Biochemist: The target is a PTS EIIB type-5 domain-containing protein from Bacillota, possibly just one domain of it.

Its sequence is: MDQPIVCISPGPRGWGIPLEVSISDKRRKIVCIAGGGIHPVAKRIAELSGGEAVDGFTTIVPDAETACVVVNCGGTLRLGLFPKKGLKTVNINPVSPSGPFAAFIKPGIYVSAVGLAQIQVKKEESP

The starting minibinder, 76 residues long, is: GNPLLDRIAKRVFERLMEMGGLNEYQAAYEADKLSEEFFLMLGPGSPEERERRYKRNQARLERMIYEAVERYKAQQ

Predicted complex (target, then binder):
């Protein structure tokens, strides 16, 4: 059985196209850097994907093990840092691409205004 | 976005990474927080007025950066 694919859509006034997140044996971490511990959005993505939610403030996760990053960022540096590294980035805040690394924020790597309602398992038929 | 705020955030991030005591996630978070606080302290005004205030307040920005690094080092 393939791992589930979690589809993460932009919320109201959000930016982006839906992101698809899935995990593998080596890439399983949902890294949360939203402040205040592990945000419910990060927990939900981990629950549905089968991955592991991690508080990025207390645990360093190699990029190679990171399935996606969850931020709650008002639009400066963090917004583009992880896209610059090639990491899918989920922002709880509705902010559009901005900040010093905005050039790295492309459709398909960043989605904003994400709440629990925006996180769904994508139905997939086996080959 | 705001060009001056972007410049400040990037500068703060680079300085925090140079000084040590924070991992990259912590430095990125603090860079956003400190740059926003500093930018608000500059107050409203034209881009030219804000640029002048930015230049006049370099010592304050450096103190904010130093204090942040010291807070993280004290927790280790």
């Amino acid at each position: 059985m393939d791992q589930p694919i979690v589809c993460i859509s932009p919320g109201p006034r959000g930016w982006g196209i839906p992101l698809e997140v899935s995990i593998s044996d080596k890439r399983r971490k949902i890294v949360c850097i939203a402040g205040g511990g592990i945000h419910p959005v990060a927990k939900r993505i981990a629950e549905l994907s089968g991955g592991e939610a991690v508080d990025g403030f207390t645990t360093i996760v190699p990029d190679a093990e990171t399935a996606c990053v969850v931020v709650n960022c008002g639009g400066t540096l963090r917004l583009g840092l992880f896209p610059k590294k090639g990491l899918k980035t989920v922002n709880i805040n509705p902010v559009s691409p901005s900040g010093p690394f905005a050039a790295f924020i492309k459709p398909g790597i960043y989605v904003s205004a994400v709440g629990l309602a925006q996180i769904q398992v994508k139905k997939e038929e086996s080959p | 976005g705001n060009p001056l705020l972007d410049r400040i955030a990037k500068r703060v991030f680079e300085r925090l990474m140079e000084m040590g005591g924070l991992n990259e996630y912590q430095a990125a978070y603090e860079a956003d927080k400190l740059s926003e606080e500093f930018f608000l302290m500059l107050g409203p005004g034209s881009p030219e007025e804000r640029e002048r205030r930015y230049k006049r307040n370099q010592a304050r920005l450096e103190r904010m950066i130093y204090e942040a690094v010291e807070r993280y080092k004290a927790q280790q």

Where does it sit?

Structural biologist: Mostly on loops. The target offers a hydrophobic patch around V31, I33 and F82, a loop carrying T76 and L77, the positive charges of R78 and K85, and another loop at G99 and P100. All the structures and binding effects here are computed predictions, and none is measured. Each mutant is made from and compared with the incumbent, the best design so far.

Biochemist: Does Y to V at position 25 make the association less stable?

Structural biologist: No, predicted stability is about the same, so the starting design stays. Y25, on the binder's second helix, lies against target V31, I33, G56 and F82 and hydrogen-bonds to the V61 backbone. Valine keeps only I33 and G56 but adds F57, which binder Q26 stops packing against. New contacts from binder A9 and A28 to target L77 and R78 may compensate.

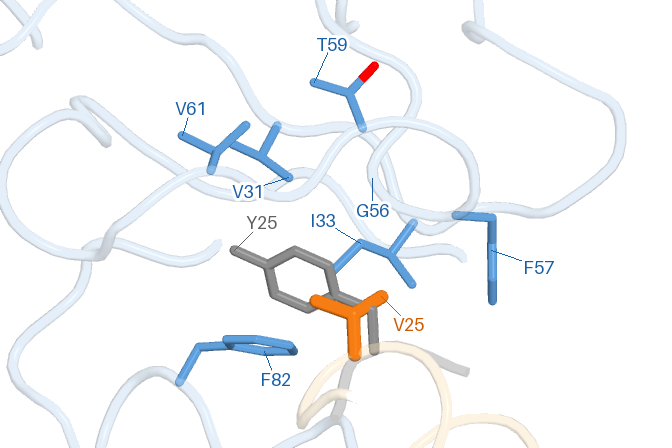
Y to V at position 25, with the old side chain gray, the new one orange, and target residues including I33, G56 and F57 blue. Dashes in these pictures mark polar contacts in a single prediction; only those that persist from model to model count as bonds in the text.

Biochemist: Does E to Q at position 36 make the binder stick better?

Structural biologist: No, predicted binding stays roughly where it was, and E36 remains. This second-helix glutamate hydrogen-bonds to target T76, whereas glutamine only grazes it, suggesting the bond contributes little here.

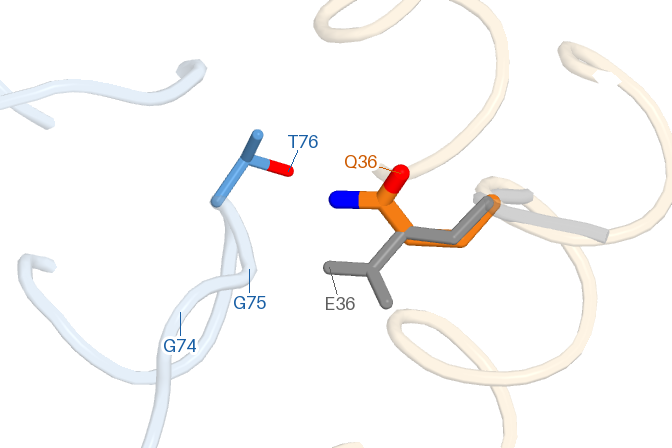
E to Q at position 36, beside target G74, G75 and T76.

Biochemist: Good or bad for binding: K to E at position 10?

Structural biologist: Neither, in the prediction, so K10 stays. Both side chains reach from the first helix to target P100, and glutamate also meets F101. The sign of the charge seems unimportant beside these uncharged residues.

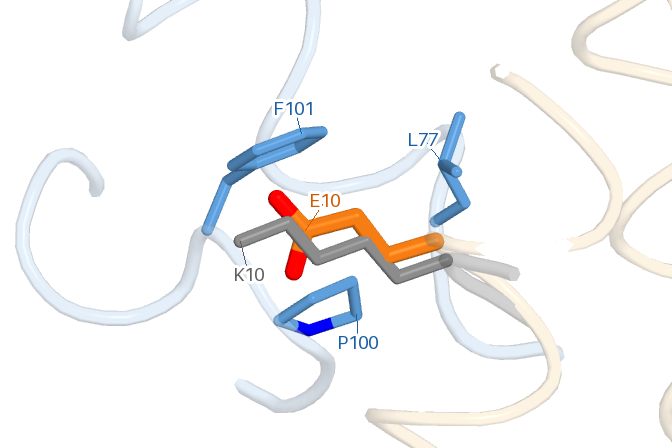
K to E at position 10, with target L77, P100 and F101.

Biochemist: Does D to Y at position 6 destabilize the association?

Structural biologist: No, it is predicted to become more stable, and this mutant is the new incumbent. On the first helix, aspartate touches target G99 and P100. Tyrosine keeps those, reaches T76 and hydrogen-bonds to the G99 backbone. An aromatic ring plausibly suits a proline and glycine surface better than a small charged group does. Elsewhere, binder A9 meets target L77 and binder N23 bonds to the target's G56 backbone, though binder E24 nears the like charge of target D63.

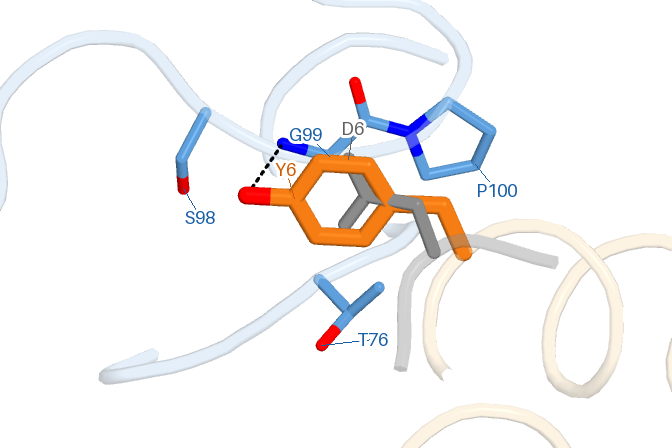
D to Y at position 6, with target T76, G99 and P100.

Biochemist: Would Y to D at position 25 help the binder stick?

Structural biologist: No, predicted binding is far worse, and Y25 stays. The mutant has no reliable placement on the target. A likely difficulty is the cost of burying a charge where the ring covers target V31, I33 and F82.

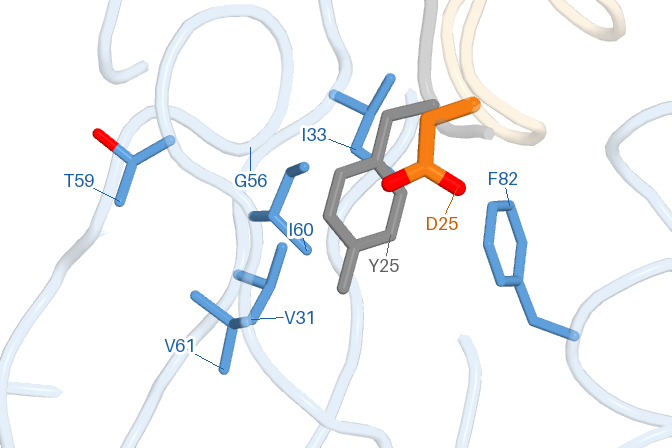
Y to D at position 25, among target V31, I33, V61 and F82.

Biochemist: Is F to I at position 13 good or bad for binding?

Structural biologist: Very bad, as predicted, so F13 is kept. Its ring extends from the first helix onto target L77 and L81, and with isoleucine no convincing complex emerges. The shorter, branched side chain is still hydrophobic, but may fail to span those leucines.

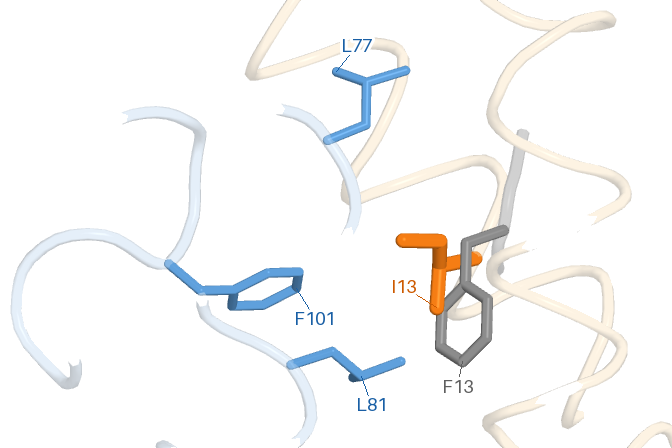
F to I at position 13, facing target L77, L81 and F101.

Biochemist: Does Y to F at position 25 make the complex less stable?

Structural biologist: Yes, computed stability falls, and the incumbent stands. Phenylalanine preserves the packing against target V31, I33, G56 and F82 but lacks the hydroxyl that bonds to the V61 backbone. Added contacts from binder E24 and D32 do not make up the difference. The bond appears useful when a ring fills this site, although valine manages without it in the starting design.

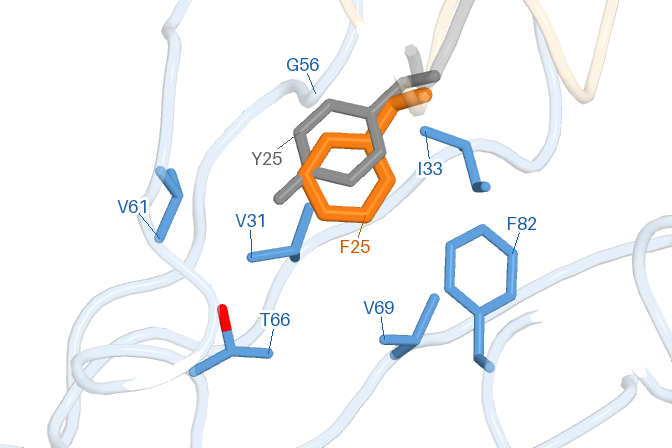
Y to F at position 25, with target V31, I33, V61 and F82.

Biochemist: Does the binder hold on better with E to V at position 24?

Structural biologist: No, modelled binding is about level, so E24 stays. This second-helix glutamate forms a salt bridge with target K85 but also lies near D63. Valine gives up both the attraction and the repulsion, which may cancel, and merely brushes target I60.

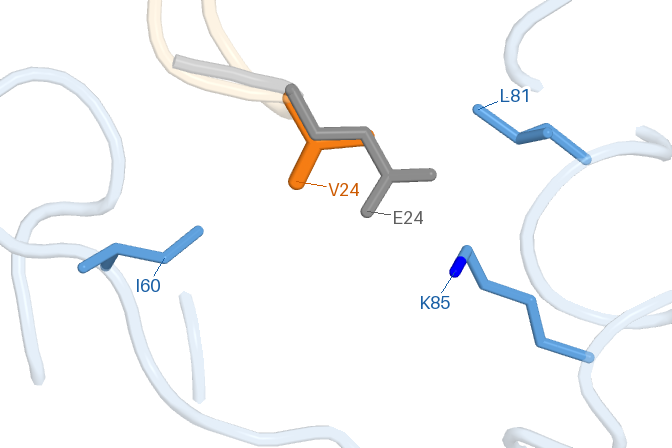
E to V at position 24, near target I60, L81 and K85.

Biochemist: Good or bad: A to V at position 9?

Structural biologist: Good for predicted binding, and V9 joins Y6 in the incumbent. Alanine, on the first helix, contacts target L77, while valine reaches P100 as well. Its extra methyl groups probably fill a nonpolar space between the two target loops.

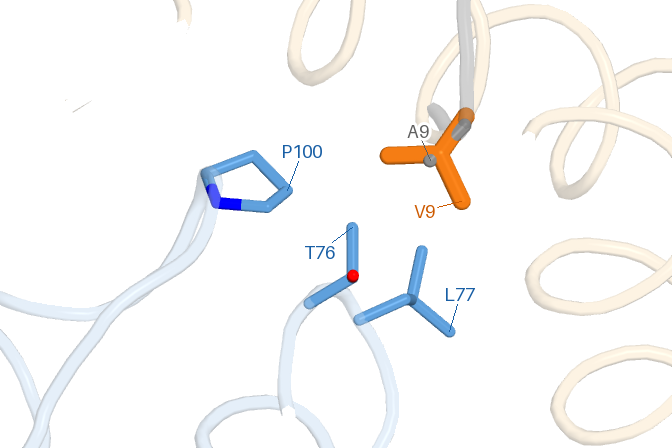
A to V at position 9, with target T76, L77 and P100.

Biochemist: With V9 in place, does Y to F at position 25 weaken the association?

Structural biologist: Yes, the association is again predicted to be less stable, so tyrosine stays. Phenylalanine still meets target V31, I33 and F82, but loses G56 and the bond to the V61 backbone. That repeat supports a role for the hydroxyl.

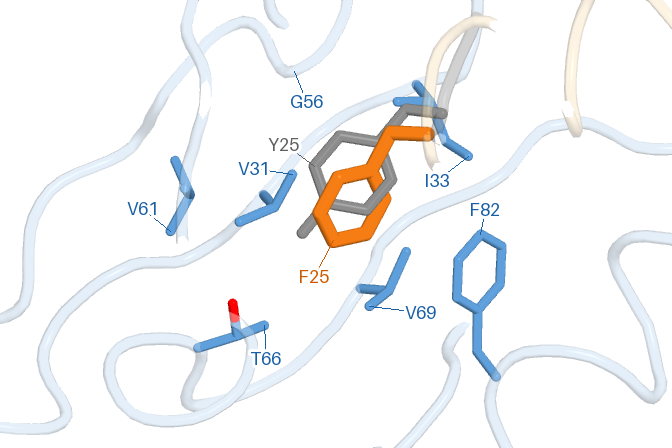
Y to F at position 25 in the V9 design, with target I33, G56, V61 and F82.

Biochemist: Does E to N at position 24 make the binder stick better?

Structural biologist: No, predicted binding is much worse, and E24 is retained. The mutant cannot be placed with confidence. Asparagine cannot form the salt bridge to target K85, but neither can the tolerated valine, so the contacts leave this result unexplained.

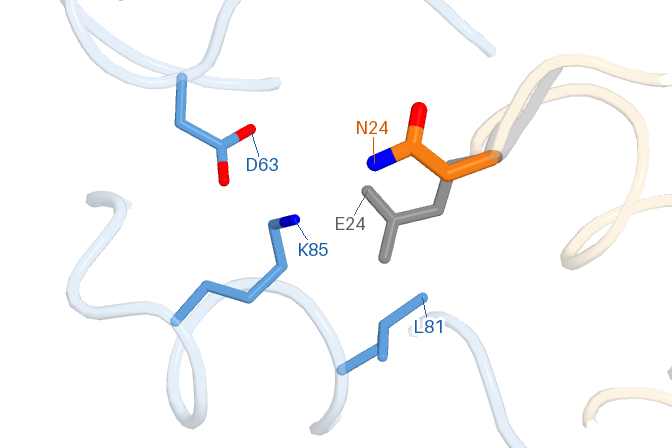
E to N at position 24, near target D63, L81 and K85.

Biochemist: Is D to E at position 32 good or bad?

Structural biologist: Good, by the prediction, and the incumbent now carries Y6, V9 and E32. From the second helix, either acid hydrogen-bonds to the backbone of target L77 and R78 and forms a salt bridge with R78. Packing shifts from T76 and L77 to L77 and R78, and the extra methylene may let the carboxylate settle more comfortably.

Nearby, binder Y6 trades target T76 for S98, binder Y25 gains target I60, and binder E36 bonds to target T76. Binder N23 loses its bond to target G56, while binder E24 is no longer close to target D63. These shifts may share in the effect.

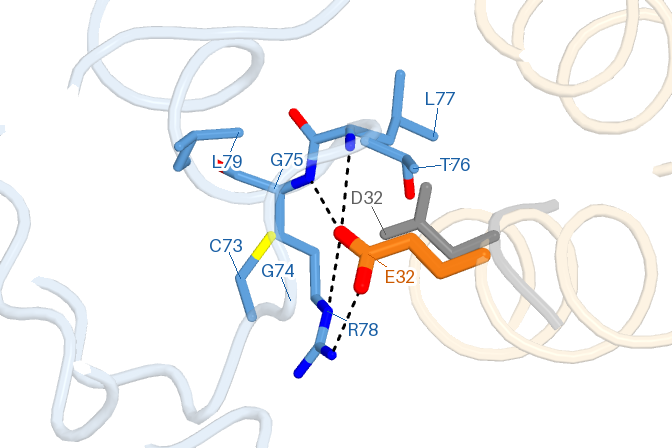
D to E at position 32, against target T76, L77 and R78.

Biochemist: Does E to D at position 24 make the association less stable?

Structural biologist: Yes, far less stable in the model, so E24 stays. Aspartate keeps the salt bridge to target K85, yet neighboring binder Y25 loses target I60 and its bond to V61. Binder Y29 also leaves target G35, while binder Y6 regains target T76. Perhaps holding the bridge with a shorter side chain pulls the helix out of position.

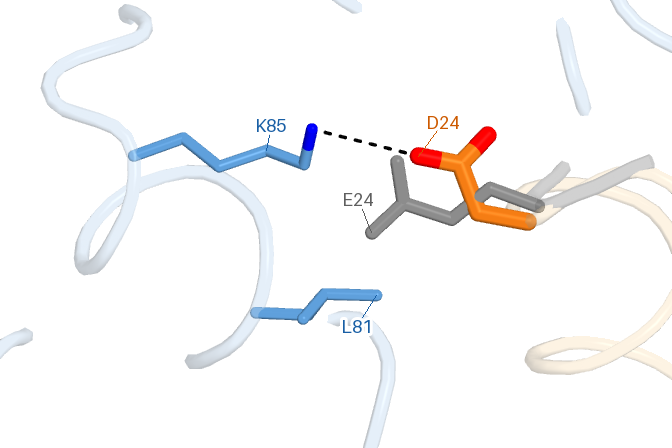
E to D at position 24, beside target L81 and K85.

Biochemist: On this incumbent, does F to I at position 13 improve binding?

Structural biologist: No, predicted binding again drops sharply, and F13 stays. No dependable bound arrangement appears, which suggests that the gains elsewhere cannot replace the ring's cover of target L77 and L81.

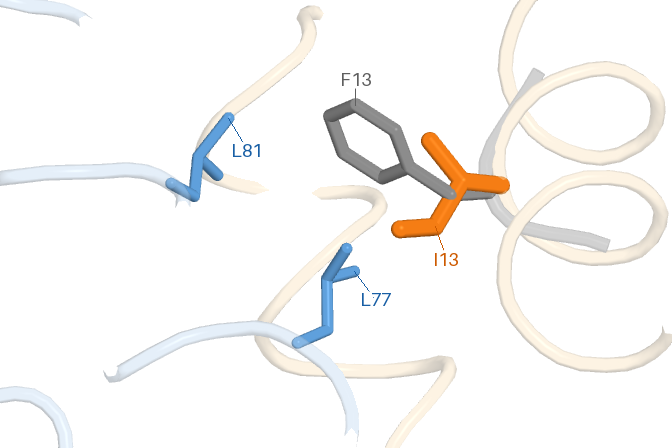
F to I at position 13, laid onto the earlier design's pose, with target L77 and L81.

Biochemist: Good or bad for binding: A to W at position 28?

Structural biologist: Bad, by a large predicted margin, so A28 remains. This second-helix alanine only skims target L77, R78 and L81, and the tryptophan mutant finds no clear fit. Light contact need not mean spare room, and the bulky indole probably crowds the interface.

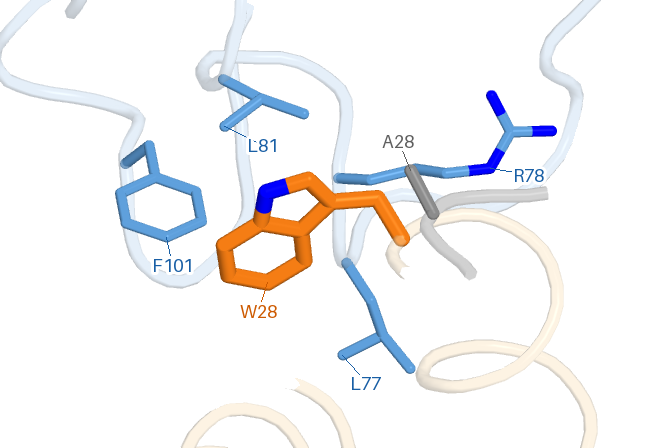
A to W at position 28, facing target L77, R78 and L81.

Biochemist: Is the complex less stable with Y to L at position 25?

Structural biologist: Yes, it is expected to be much less stable, and Y25 is kept. Tyrosine now contacts target V31, I33, G56, I60 and F82 and bonds to V61, whereas leucine yields no trustworthy placement. Hydrophobicity alone seems insufficient. The contacts do not explain why valine is tolerated, though that substitution is made in a different background.

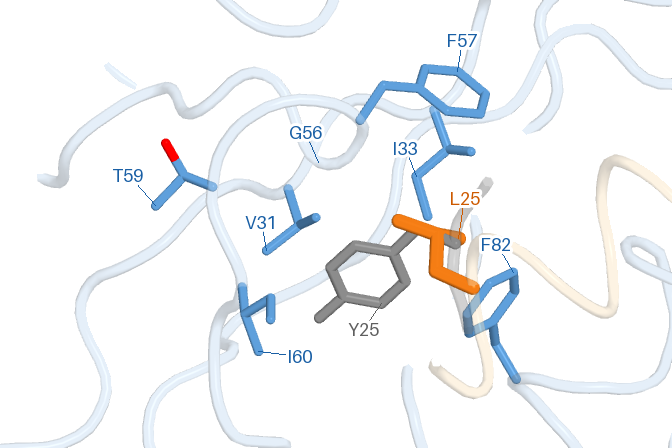
Y to L at position 25, among target V31, I33, I60 and F82.

Biochemist: Does Y to E at position 29 tighten the binder's hold?

Structural biologist: No, computed binding is far worse, so Y29 stays. From the second helix, its ring rests against target G35, F57 and R78. Glutamate keeps F57 and R78 but loses G35, and gains no salt bridge to the arginine. Binder L5, Y6 and E36 also lose contacts, although binder A28 gains target R78. This spot apparently favors a broad ring over a complementary charge.

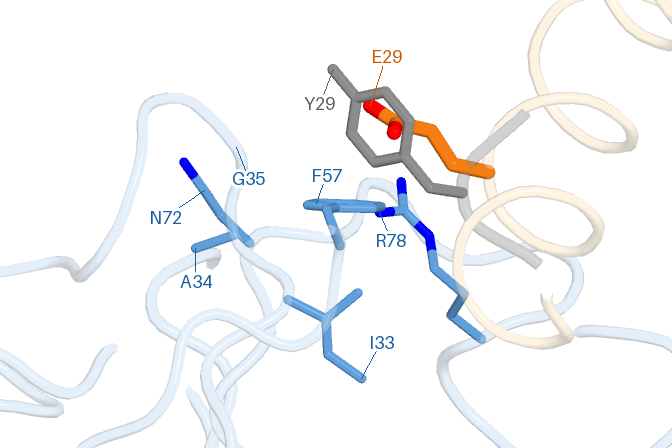
Y to E at position 29, with target G35, F57 and R78.

Biochemist: Is L to Q at position 5 good or bad?

Structural biologist: Very bad for predicted binding, and L5 remains. Leucine, on the first helix, leans on target T76, while polar glutamine makes no lasting contact. Binder K10, Y25 and E36 lose contacts with target F101, I60 and T76, respectively, though binder A28 picks up target R78. The leucine may help seat the wider interface.

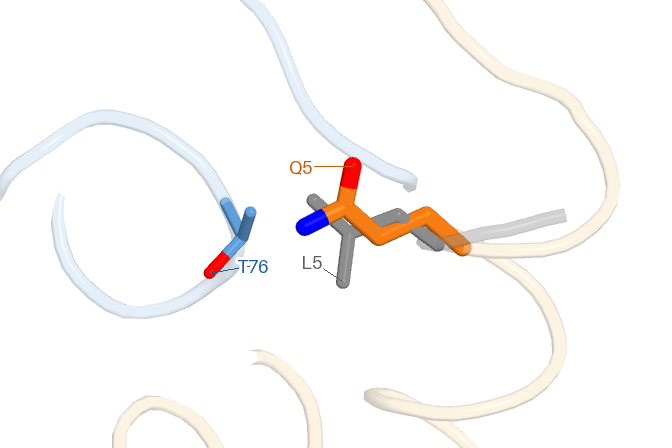
L to Q at position 5, beside target T76.

Biochemist: Which design is best overall?

Structural biologist: The one combining D to Y at position 6, A to V at position 9 and D to E at position 32. It is predicted to bind far better than the start, with a confidently modelled interface.

Its sequence is: GNPLLYRIVKRVFERLMEMGGLNEYQAAYEAEKLSEEFFLMLGPGSPEERERRYKRNQARLERMIYEAVERYKAQQ

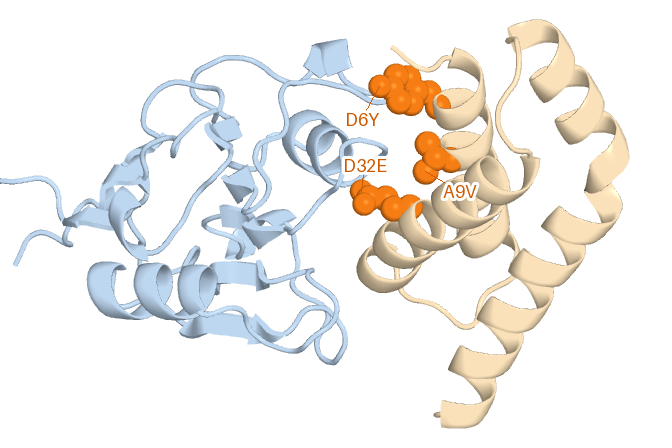
The whole final complex, with the target pale blue, the binder pale orange and side chains that differ from the start as orange spheres.

Biochemist: What does this target want from a binder?

Structural biologist: On the first helix, the predictions favor nonpolar cover for target T76, L77, L81 and P100: leucine at 5, valine at 9, phenylalanine at 13, and a tyrosine at 6 that also bonds to the target backbone. On the second, they favor tyrosine at 25 for the hydrophobic patch and target V61, a ring at 29, a small residue at 28, and glutamate at 32 to engage target R78 and the adjoining backbone.

They disfavor acids at 25 and 29, glutamine at 5, isoleucine at 13 and tryptophan at 28. In the improved designs, even phenylalanine or leucine at 25 costs predicted binding. Positions 10 and 36 tolerate the substitutions tried, while position 24 accepts glutamate or valine but is best kept clear of aspartate and asparagine.